# Antibody edits against a DUF1292 protein

The target was a DUF1292 domain-containing protein from a Halanaerobiaceae bacterium.

Target sequence: MANEGTFWIDEEEGLLIIRDMDGVEDQFVIEDELFIDDNRYLILIPEESIDDAEAEAFVLKIINDQDEEVLTVIDDEEEFQMVKENYESLP

Starting antibody Fv, each chain numbered sequentially: VH: QVQLQQPGAEVVKPGASVRLSCKASGYRFKINYMNWVKQRPGQGLEWIGNIFPLLNVINHNEKFKSKATLTADTSSSTAYMQLSSLTSDDSAVYYCARHFNQGTELDYWGQGTTLTVSS VL: DVQMTQSPASLSVSVGETVTITCRASENVKGYVAWYQQKQGKSPQLLVYAASTLAAGVPSRFSGSGSGTQYSLKINSLQSEDFGSYYCQHGLKYPFTFGSGTKLEIK

Structure prediction before any mutation:
């Protein structure tokens, strides 16, 4: 399902920026970027949580839909576990 | 302390619509799924669908796709479910329940709203 | 859709007994199974997730097990507060589905 807002990546600051339908912007620090089987995944922490050792990391993926990049969720538990293992393999 | 607050009861007439609410607190609302679950009196549980508020990604049980419309207001951390064309079969308790962004277990539940569709 | 066939539908037992409730999935759900307890007039509460991981604060007399299509919830040394209804749920893919429930009653 395509999202109704917009997003872009600030490569210099390492941020994902999302503007929702209400015009509210959220910024997320890109902790890592993974490419697996032609899918692009972003490991994210809310910017306001960057100094919190218990910060909640989450994953979004970027897919191509009709020549546009679409930011969406992982809806397959096996796909998520594969991404999680790649990110959490280092103690 | 995660909390999901739901109104206790709603009474509506057949053919009307109703919008049920679920106000969340104690966690990051935008990056966690909010789910809706139906329980008819003396019966089991049915998953209606969920919403991921940050991206407005909505998943429905196909059975409820035309019955239920899921939305979220991120500024108030409130999820909504509108039920349309109400019949007596829609009389049930409706729960909201959260699952973590990358889990599928419903770890926190609201107290439920009892919907009565009555003439 | 994955169907979760739960048994038994009801069970009459005494405090101190051991109870096993089973769920069979219509296809391999790869361990993505949760169990819930619902006491009369209350919302469900998570007991077990990922087939065998106990949720926080849940007494150790509860345990989950299983793989593939077969899953079980076991309650050792039943306590009076354990009476109520129990549901399994798969979370492999949408739609999530629940077993029909097991009502646990005092004998």
């Amino acid at each position: 399902m395509a999202n109704e807002g917009t997003f872009w990546i600030d490569e210099e600051e390492g941020l994902l920026i999302i503007r929702d339908m209400d015009g509210v912007e959220d910024q997320f620090v890109i902790e890592d970027e993974l490419f697996i089987d032609d899918n692009r995944y972003l490991i994210l922490i809310p910017e306001e949580s960057i100094d919190d050792a218990e910060a909640e990391a989450f994953v979004l993926k970027i897919i191509n839909d009709q020549d546009e990049e679409v930011l969406t969720v992982i809806d397959d538990e096996e796909e998520f576990q594969m991404v999680k293992e790649n990110y959490e393999s280092l103690p | 302390q995660v909390q999901l607050q739901q109104p206790g009861a709603e009474v509506v007439k057949p053919g009307a619509s109703v919008r049920l609410s679920c106000k969340a607190s104690g966690y990051r609302f935008k990056i966690n799924y909010m789910n809706w679950v139906k329980q008819r009196p003396g019966q089991g549980l049915e998953w209606i669908g969920n919403i991921f508020p940050l991206l407005n990604v909505i998943n429905h049980n196909e059975k409820f796709k035309s019955k239920a419309t899921l939305t979220a207001d991120t500024s108030s951390s409130t999820a909504y479910m509108q039920l349309s064309s109400l019949t007596s079969d829609d009389s049930a308790v409706y729960y909201c329940a959260r699952h973590f962004n990358q889990g599928t277990e419903l770890d926190y539940w609201g107290q439920g709203t009892t919907l009565t569709v009555s003439s | 859709d994955v169907q979760m066939t739960q048994s038994p539908a009801s069970l009459s037992v005494s405090v101190g007994e051991t109870v096993t409730i089973t769920c069979r999935a219509s296809e391999n759900v790869k361990g993505y199974v949760a169990w819930y307890q619902q006491k009369q007039g209350k919302s469900p509460q998570l007991l077990v997730y990922a087939a065998s991981t106990l949720a926080a604060g849940v007494p150790s007399r509860f345990s989950g097990s299983g793989s593939g299509t077969q899953y079980s919830l076991k309650i050792n040394s039943l306590q009076s507060e354990d009476f109520g209804s129990y549901y399994c749920q798969h979370g492999l893919k949408y739609p999530f589905t629940f077993g029909s429930g097991t009502k646990l009653e005092i004998k």

All structures and binding changes were computed, not measured.

## The heavy-chain loops near target Phe80

The first variant made H:Tyr33His and H:Gln102Asn (H: and L: mark the heavy and light chains; target residues are unprefixed). The tyrosine had grazed Val73 and Ile74, and the glutamine had rested against Phe80. The predicted verdict was improvement, making this the running best. H:His33 still grazed Val73 and H:Asn102 kept Phe80, so the contacts left the gain unexplained.

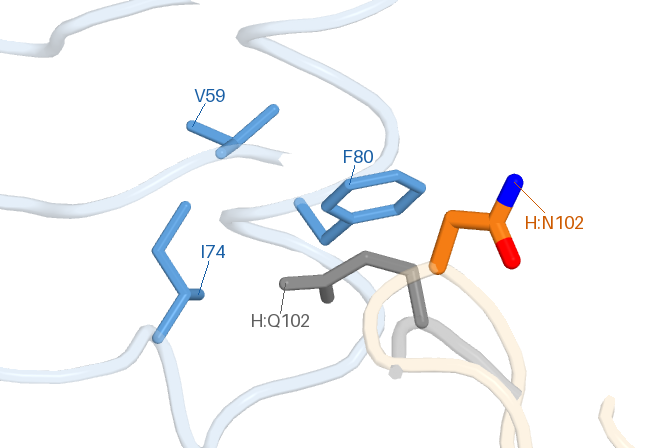
H:Gln102Asn, old side chain gray and new orange, with target Val59, Ile74 and Phe80 in blue. These views use one predicted model apiece and draw its polar contacts as dashes; the text counts only contacts that most of the models share.

H:Asn101Lys replaced a residue that touched Phe58 and hydrogen-bonded to the Val59 backbone, while L:Lys30Leu replaced a salt-bridge partner of Glu78. The model showed steady binding, and the running best stayed. L:Leu30 still touched Glu78, and H:Lys101 formed a salt bridge with Glu56, perhaps offsetting the lost interactions.

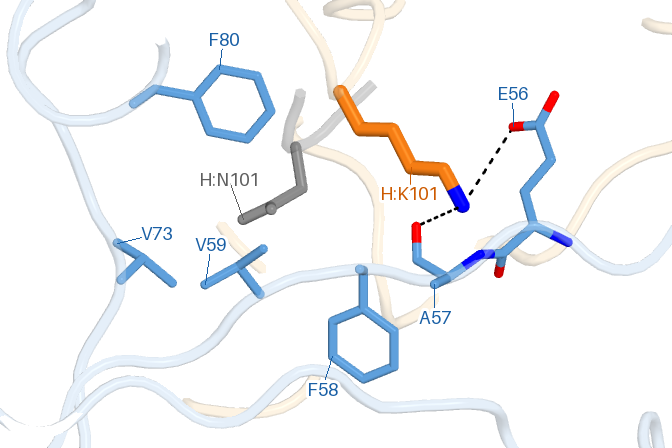
H:Asn101Lys near Glu56, Phe58 and Val59.

H:Asn56Thr, H:Asn102Glu and H:Thr104Asn changed residues that touched Ala2 (faintly), Phe80 and Glu77, respectively. Adding them left predicted binding about the same, and none was kept. H:Glu102 paired with Lys84 and H:Asn104 hydrogen-bonded to Glu77, but H:Ile31 lost Phe28, possibly trading hydrophobic packing for polar contacts.

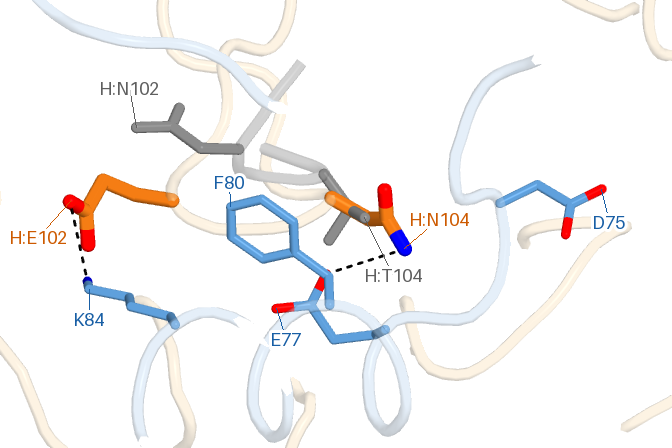
H:Asn102Glu and H:Thr104Asn near Glu77, Phe80 and Lys84.

## The hydrophobic strands around target Phe58

H:Phe52Ile and L:Tyr32Arg replaced two rings, the first lying against Phe58, Leu60 and Val73, the second against Glu77 and Gln81. The computed verdict was severe impairment. L:Arg32 gained a salt bridge to Glu77, but H:Ile52 only brushed Val73. Isoleucine probably could not span the patch as the broad ring had.

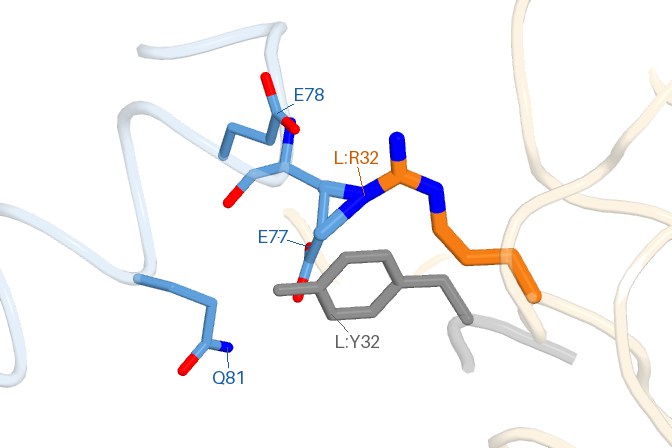
L:Tyr32Arg beside Glu77, Glu78 and Gln81.

Next came H:Ile31Val, at a contact with Phe28 and Phe58, and H:Phe100Pro, at a contact with Glu56. The model showed looser binding. H:Val31 kept both partners, whereas H:Pro100 had no stable contact, making the missing ring the likelier cause.

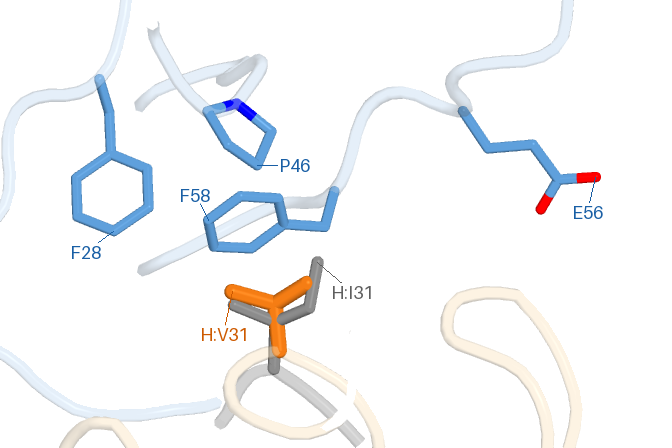
H:Ile31Val beside Phe28, Pro46 and Phe58.

H:Phe52His and H:Val57Asn altered residues that together covered Ala2, Phe58, Leu60 and Val73. They came with H:Phe100Leu at the Glu56 contact and H:Gly103Lys at a faint Glu77 contact. Adding these made predicted binding far weaker. The antibody could not be placed reliably, so its contacts were unknown, though polar side chains plausibly suited the hydrophobic patch poorly.

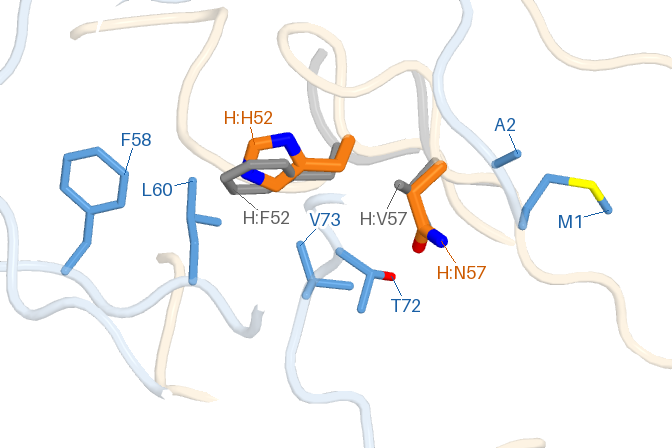
H:Val57Asn and H:Phe52His with Phe58, Leu60 and Val73.

H:Phe52Val and H:Val57Trp changed the same patch, alongside H:Arg28Leu and H:Lys30His. The arginine had touched Pro46 and hydrogen-bonded to Ser49, and the lysine had paired with Asp26. The predicted verdict was severe impairment. No reliable pose emerged, but losing both the ring and the positive charges facing an acidic target may have contributed.

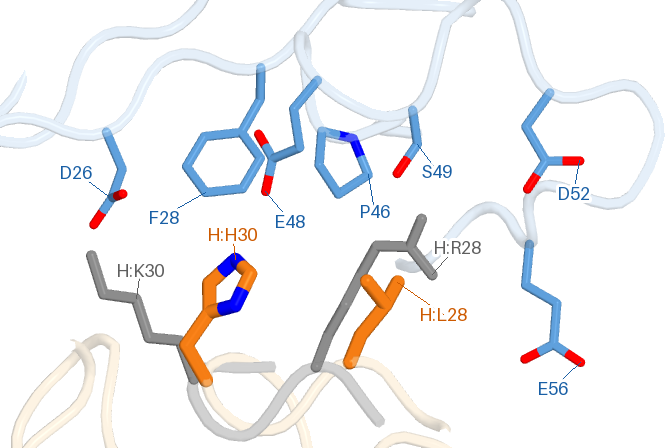
H:Arg28Leu and H:Lys30His with Asp26, Pro46 and Ser49.

## The charged rim and neighboring strands

H:Arg28Lys, H:Gly103Glu, L:Val29Phe and L:Tyr94Asn came together. The arginine had met Pro46 and Ser49, the glycine had grazed Glu77, the valine had no stable partner, and the tyrosine had touched Asp75. The model showed tighter binding, and this became the running best. H:Lys28 formed a salt bridge with Glu48, H:Glu103 reached Phe80, and the unedited H:Asn59 hydrogen-bonded to Asp75. Neither new light-chain residue held the target, suggesting, without isolating, a heavy-chain benefit.

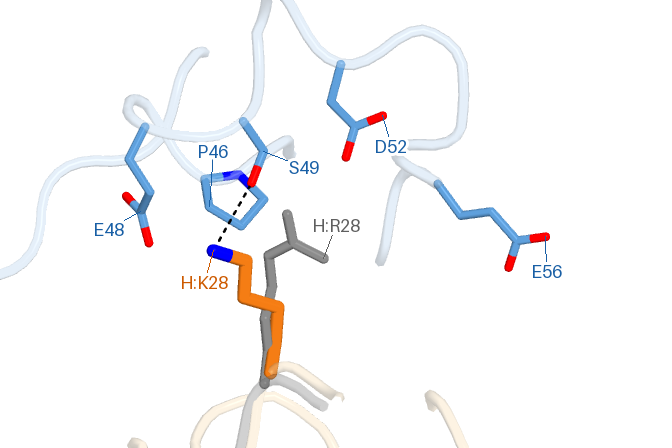
H:Arg28Lys near Pro46, Glu48 and Ser49.

The next variant combined H:Lys30His, H:Leu54Ser and H:Asn102Val. The lysine had paired with Asp26, the leucine had nestled among Ile18, Asp26, Phe28 and Phe58, and the asparagine had touched Phe80 and hydrogen-bonded to the Ile74 backbone. These edits made expected binding far weaker. H:His30 met Phe28 and H:Val102 kept Ile74 and Phe80, but H:Ser54 merely skimmed Ile18. Losing the leucine's packing, the salt bridge and the hydrogen bond probably outweighed any gains.

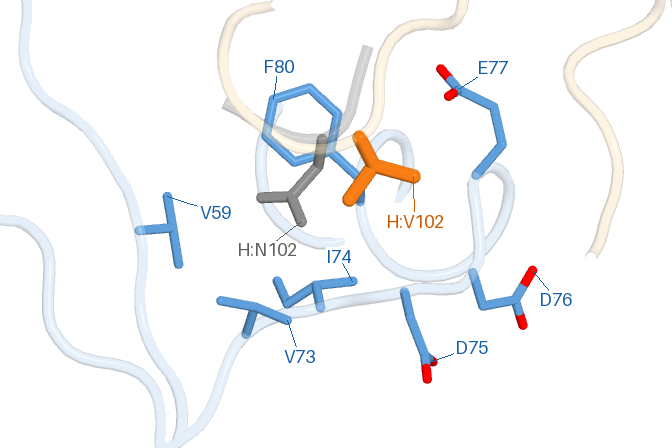
H:Asn102Val near Ile74, Asp75, Asp76 and Phe80.

H:Val57Ile changed a contact with Val73, H:Asn102Glu one with Ile74 and Phe80, and L:Gly31Asn a position with no stable partner. The computed verdict was improvement, and all three joined the running best. The larger H:Ile57 reached Thr72 as well as Val73, H:Glu102 kept both neighbors, and L:Asn31 stayed unengaged. Nearby, H:Phe100 gained Phe58, while H:Asn101 and H:Thr104 hydrogen-bonded to the Ala57 backbone and Glu77, respectively. Their loop, CDR-H3, may have seated better.

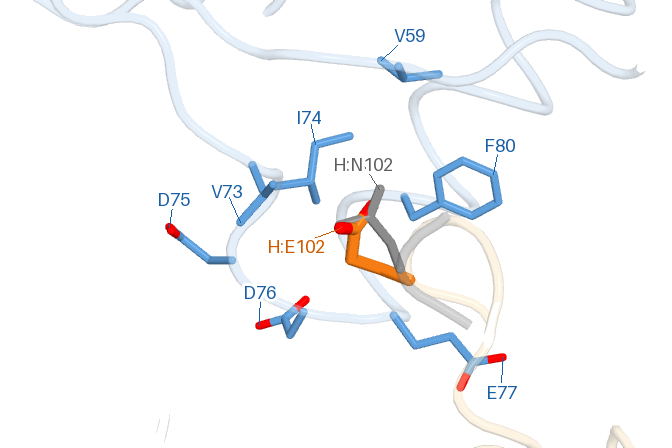
H:Asn102Glu near Ile74, Glu77 and Phe80.

## The light chain and the target's Glu77 helix

H:Glu103Leu replaced a residue now touching Phe80 and salt-bridged to Lys84. With it came L:Tyr32Gln, whose ring had covered Glu77, Glu78 and Gln81, and L:Gly91Tyr, at a faint Glu77 contact. The model showed looser binding. All three new side chains met only Glu77, suggesting that wider coverage of the helix mattered.

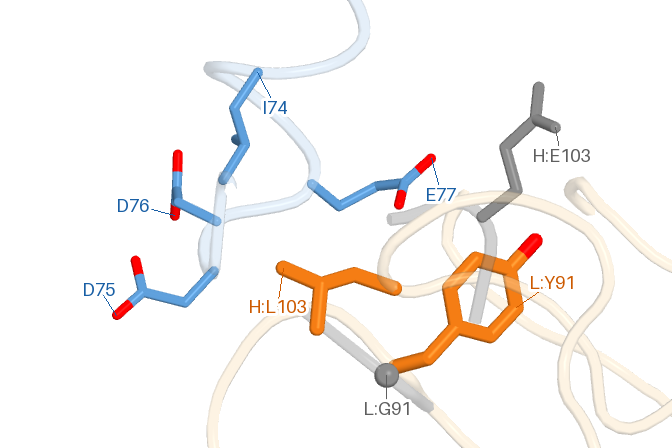
H:Glu103Leu and L:Gly91Tyr near Asp76 and Glu77, with the old binder overlaid on the new pose.

L:Tyr32Phe edited the same helix contact, together with L:Leu92Phe, at a faint Asp76 contact, and H:Phe52Pro, over Phe58, Leu60 and Val73. Adding them made predicted binding far weaker. L:Phe32 kept its partners and L:Phe92 brushed Glu77, but H:Pro52 retained only Val73, and H:Leu55 lost Ile18 and Leu60. Disrupted hydrophobic packing was the likeliest cause.

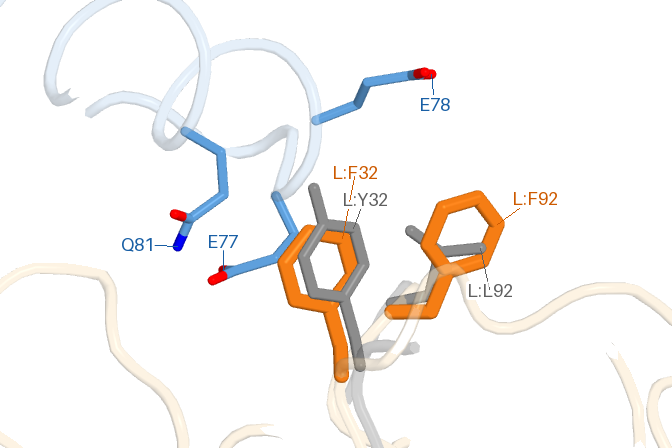
L:Tyr32Phe and L:Leu92Phe with Glu77, Glu78 and Gln81.

## CDR-H3 between target Glu56 and Phe80

H:Phe100Leu replaced the ring against Glu56 and Phe58, and H:Glu105Val removed a negative charge close to Glu77. The predicted verdict was impairment. Neither new residue made a lasting contact, and H:Asn101 lost Ala57 and Phe58. Any relief of charge repulsion apparently failed to compensate for the ring.

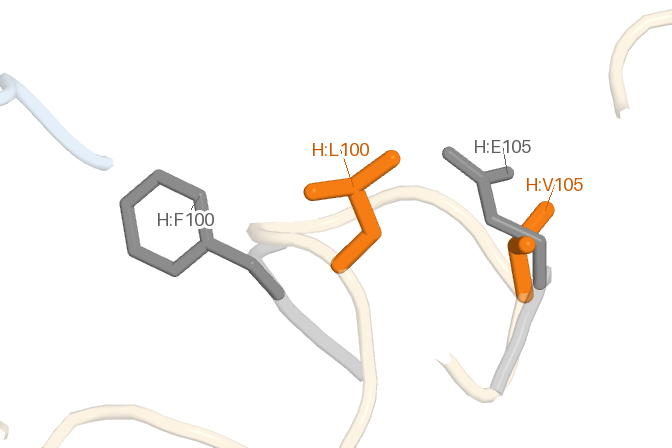
H:Phe100Leu and H:Glu105Val, with the old binder overlaid on the new pose.

H:Phe100Leu then appeared with H:Ile31Leu, at a contact with Phe28, Pro46 and Phe58, and L:Leu92Ile, at the faint Asp76 contact. The model showed much looser binding. H:Leu31 kept its partners, L:Ile92 had none, and H:Leu100 only grazed Glu56. H:Leu54 also lost Phe58 and H:Asn101 lost Ala57 and Phe80, so the disturbance may have spread across loops.

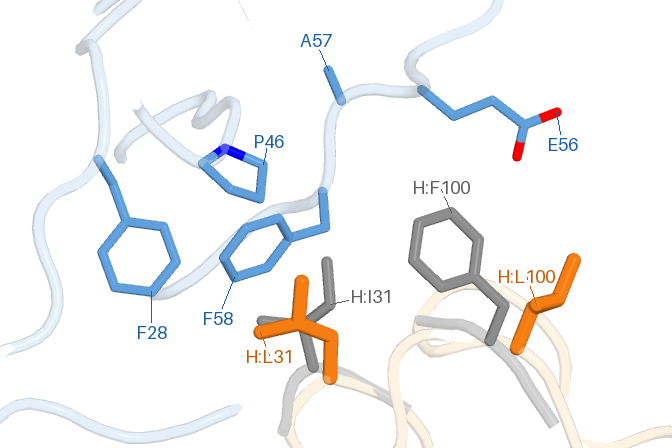
H:Ile31Leu and H:Phe100Leu near Phe28, Glu56 and Phe58.

H:Asn101Leu, H:Glu102Leu and H:Glu103Gly changed neighbors of Phe80 that also held, respectively, the Ala57 and Val59 backbones, Ile74, and Lys84. L:Asn31Gly reverted a noncontacting position. Together they made expected binding weaker. Both leucines found packing partners, but the backbone hydrogen bonds and salt bridge vanished, and H:Phe100 disengaged. Those polar links had probably positioned the loop.

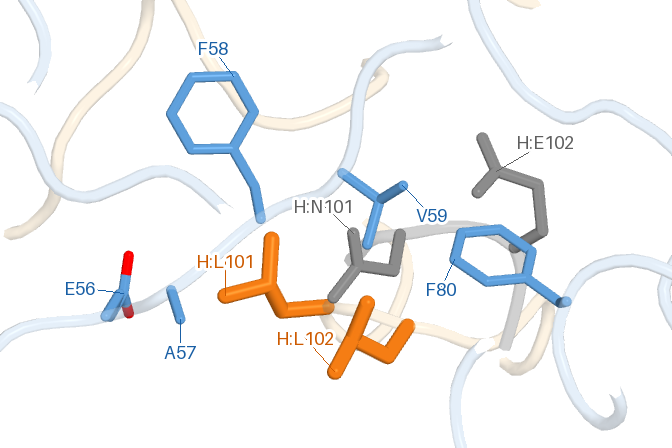
H:Glu102Leu and H:Asn101Leu near Ala57, Val59 and Phe80, with the old binder overlaid on the new pose.

H:Phe100Glu, H:Glu102Phe and H:Glu103Gly replaced the ring against Glu56 and Phe58 and the glutamates spanning Ile74, Phe80 and Lys84. The computed verdict was impairment. H:Phe102 lay against Ala57, Phe58, Val59 and Phe80, but H:Glu100 found no partner and H:Gly103 could not pair with Lys84. A ring elsewhere in the loop seemingly did not cover those losses.

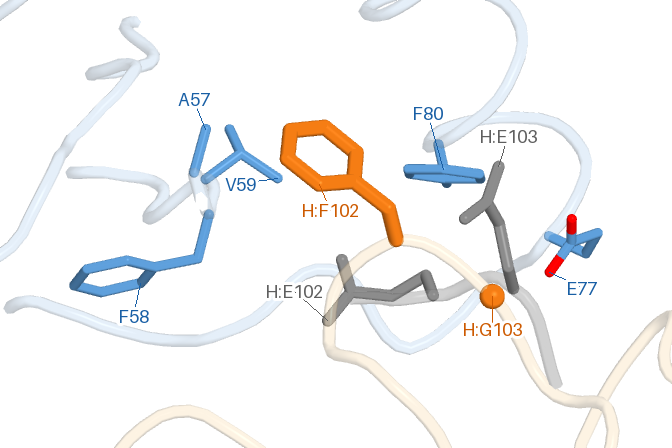
H:Glu102Phe and H:Glu103Gly near Phe58 and Phe80, with the old binder overlaid on the new pose.

H:Asn101Asp changed the amide bonded to the Ala57 and Val59 backbones, and L:Tyr32Phe the ring over Glu77, Glu78 and Gln81. The model showed looser binding. L:Phe32 kept its contacts, while H:Asp101 paired with Lys84 instead of the backbone. Aspartate lacks asparagine's side-chain hydrogen-bond donor, a likely reason for the loss.

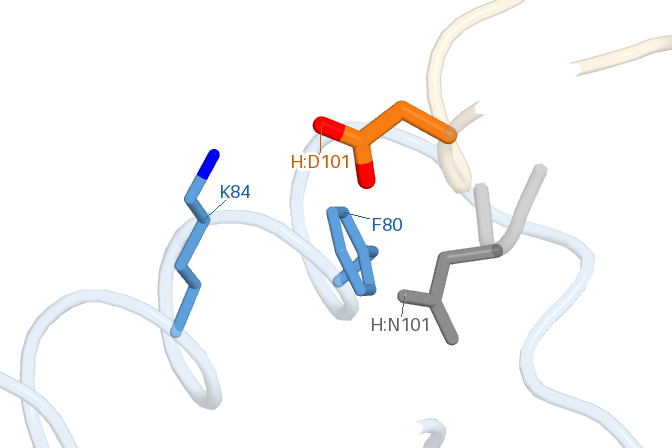
H:Asn101Asp near Phe80 and Lys84, with the old binder overlaid on the new pose.

## The whole interface

The overall best carried H:Arg28Lys, H:Tyr33His, H:Val57Ile, H:Gln102Glu, H:Gly103Glu, L:Val29Phe, L:Gly31Asn and L:Tyr94Asn. Its interface was confidently modelled, and its predicted binding was far better than the starting design's.

Its sequence: VH: QVQLQQPGAEVVKPGASVRLSCKASGYKFKINHMNWVKQRPGQGLEWIGNIFPLLNIINHNEKFKSKATLTADTSSSTAYMQLSSLTSDDSAVYYCARHFNEETELDYWGQGTTLTVSS VL: DVQMTQSPASLSVSVGETVTITCRASENFKNYVAWYQQKQGKSPQLLVYAASTLAAGVPSRFSGSGSGTQYSLKINSLQSEDFGSYYCQHGLKNPFTFGSGTKLEIK

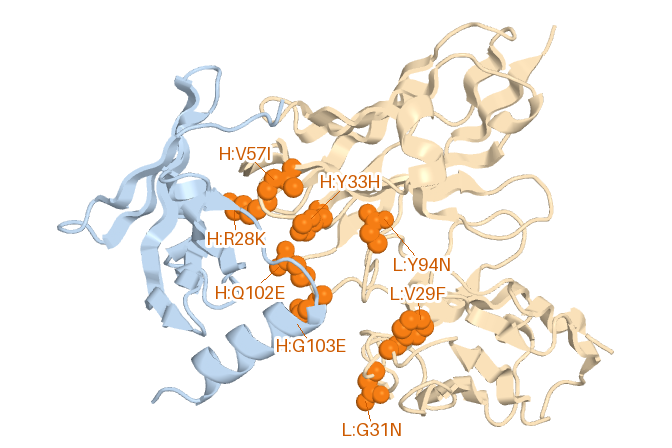
The final complex, target pale blue and binder pale orange, with side chains changed from the start as orange spheres.

Because edits always came in groups, preferences at single positions remained inferences. The predictions favored hydrophobic cover for the target's strands: H:Phe52 over Phe58, Leu60 and Val73, surrounded by the aliphatic H:Ile31, H:Leu54, H:Leu55 and H:Ile57. In CDR-H3, they favored a ring at H:100 and a backbone-binding amide at H:101, with H:Glu102 beside Phe80.

At the rim, they favored L:Tyr32 along the helix and complementary charges: H:Lys28 with Glu48, H:Lys30 with Asp26, and H:Glu103 with Lys84.

They argued most strongly against replacing H:Phe52, which always accompanied a large predicted loss. They also disfavored variants that replaced H:Phe100, shrank H:Leu54 to serine, or removed the charge from H:Glu103.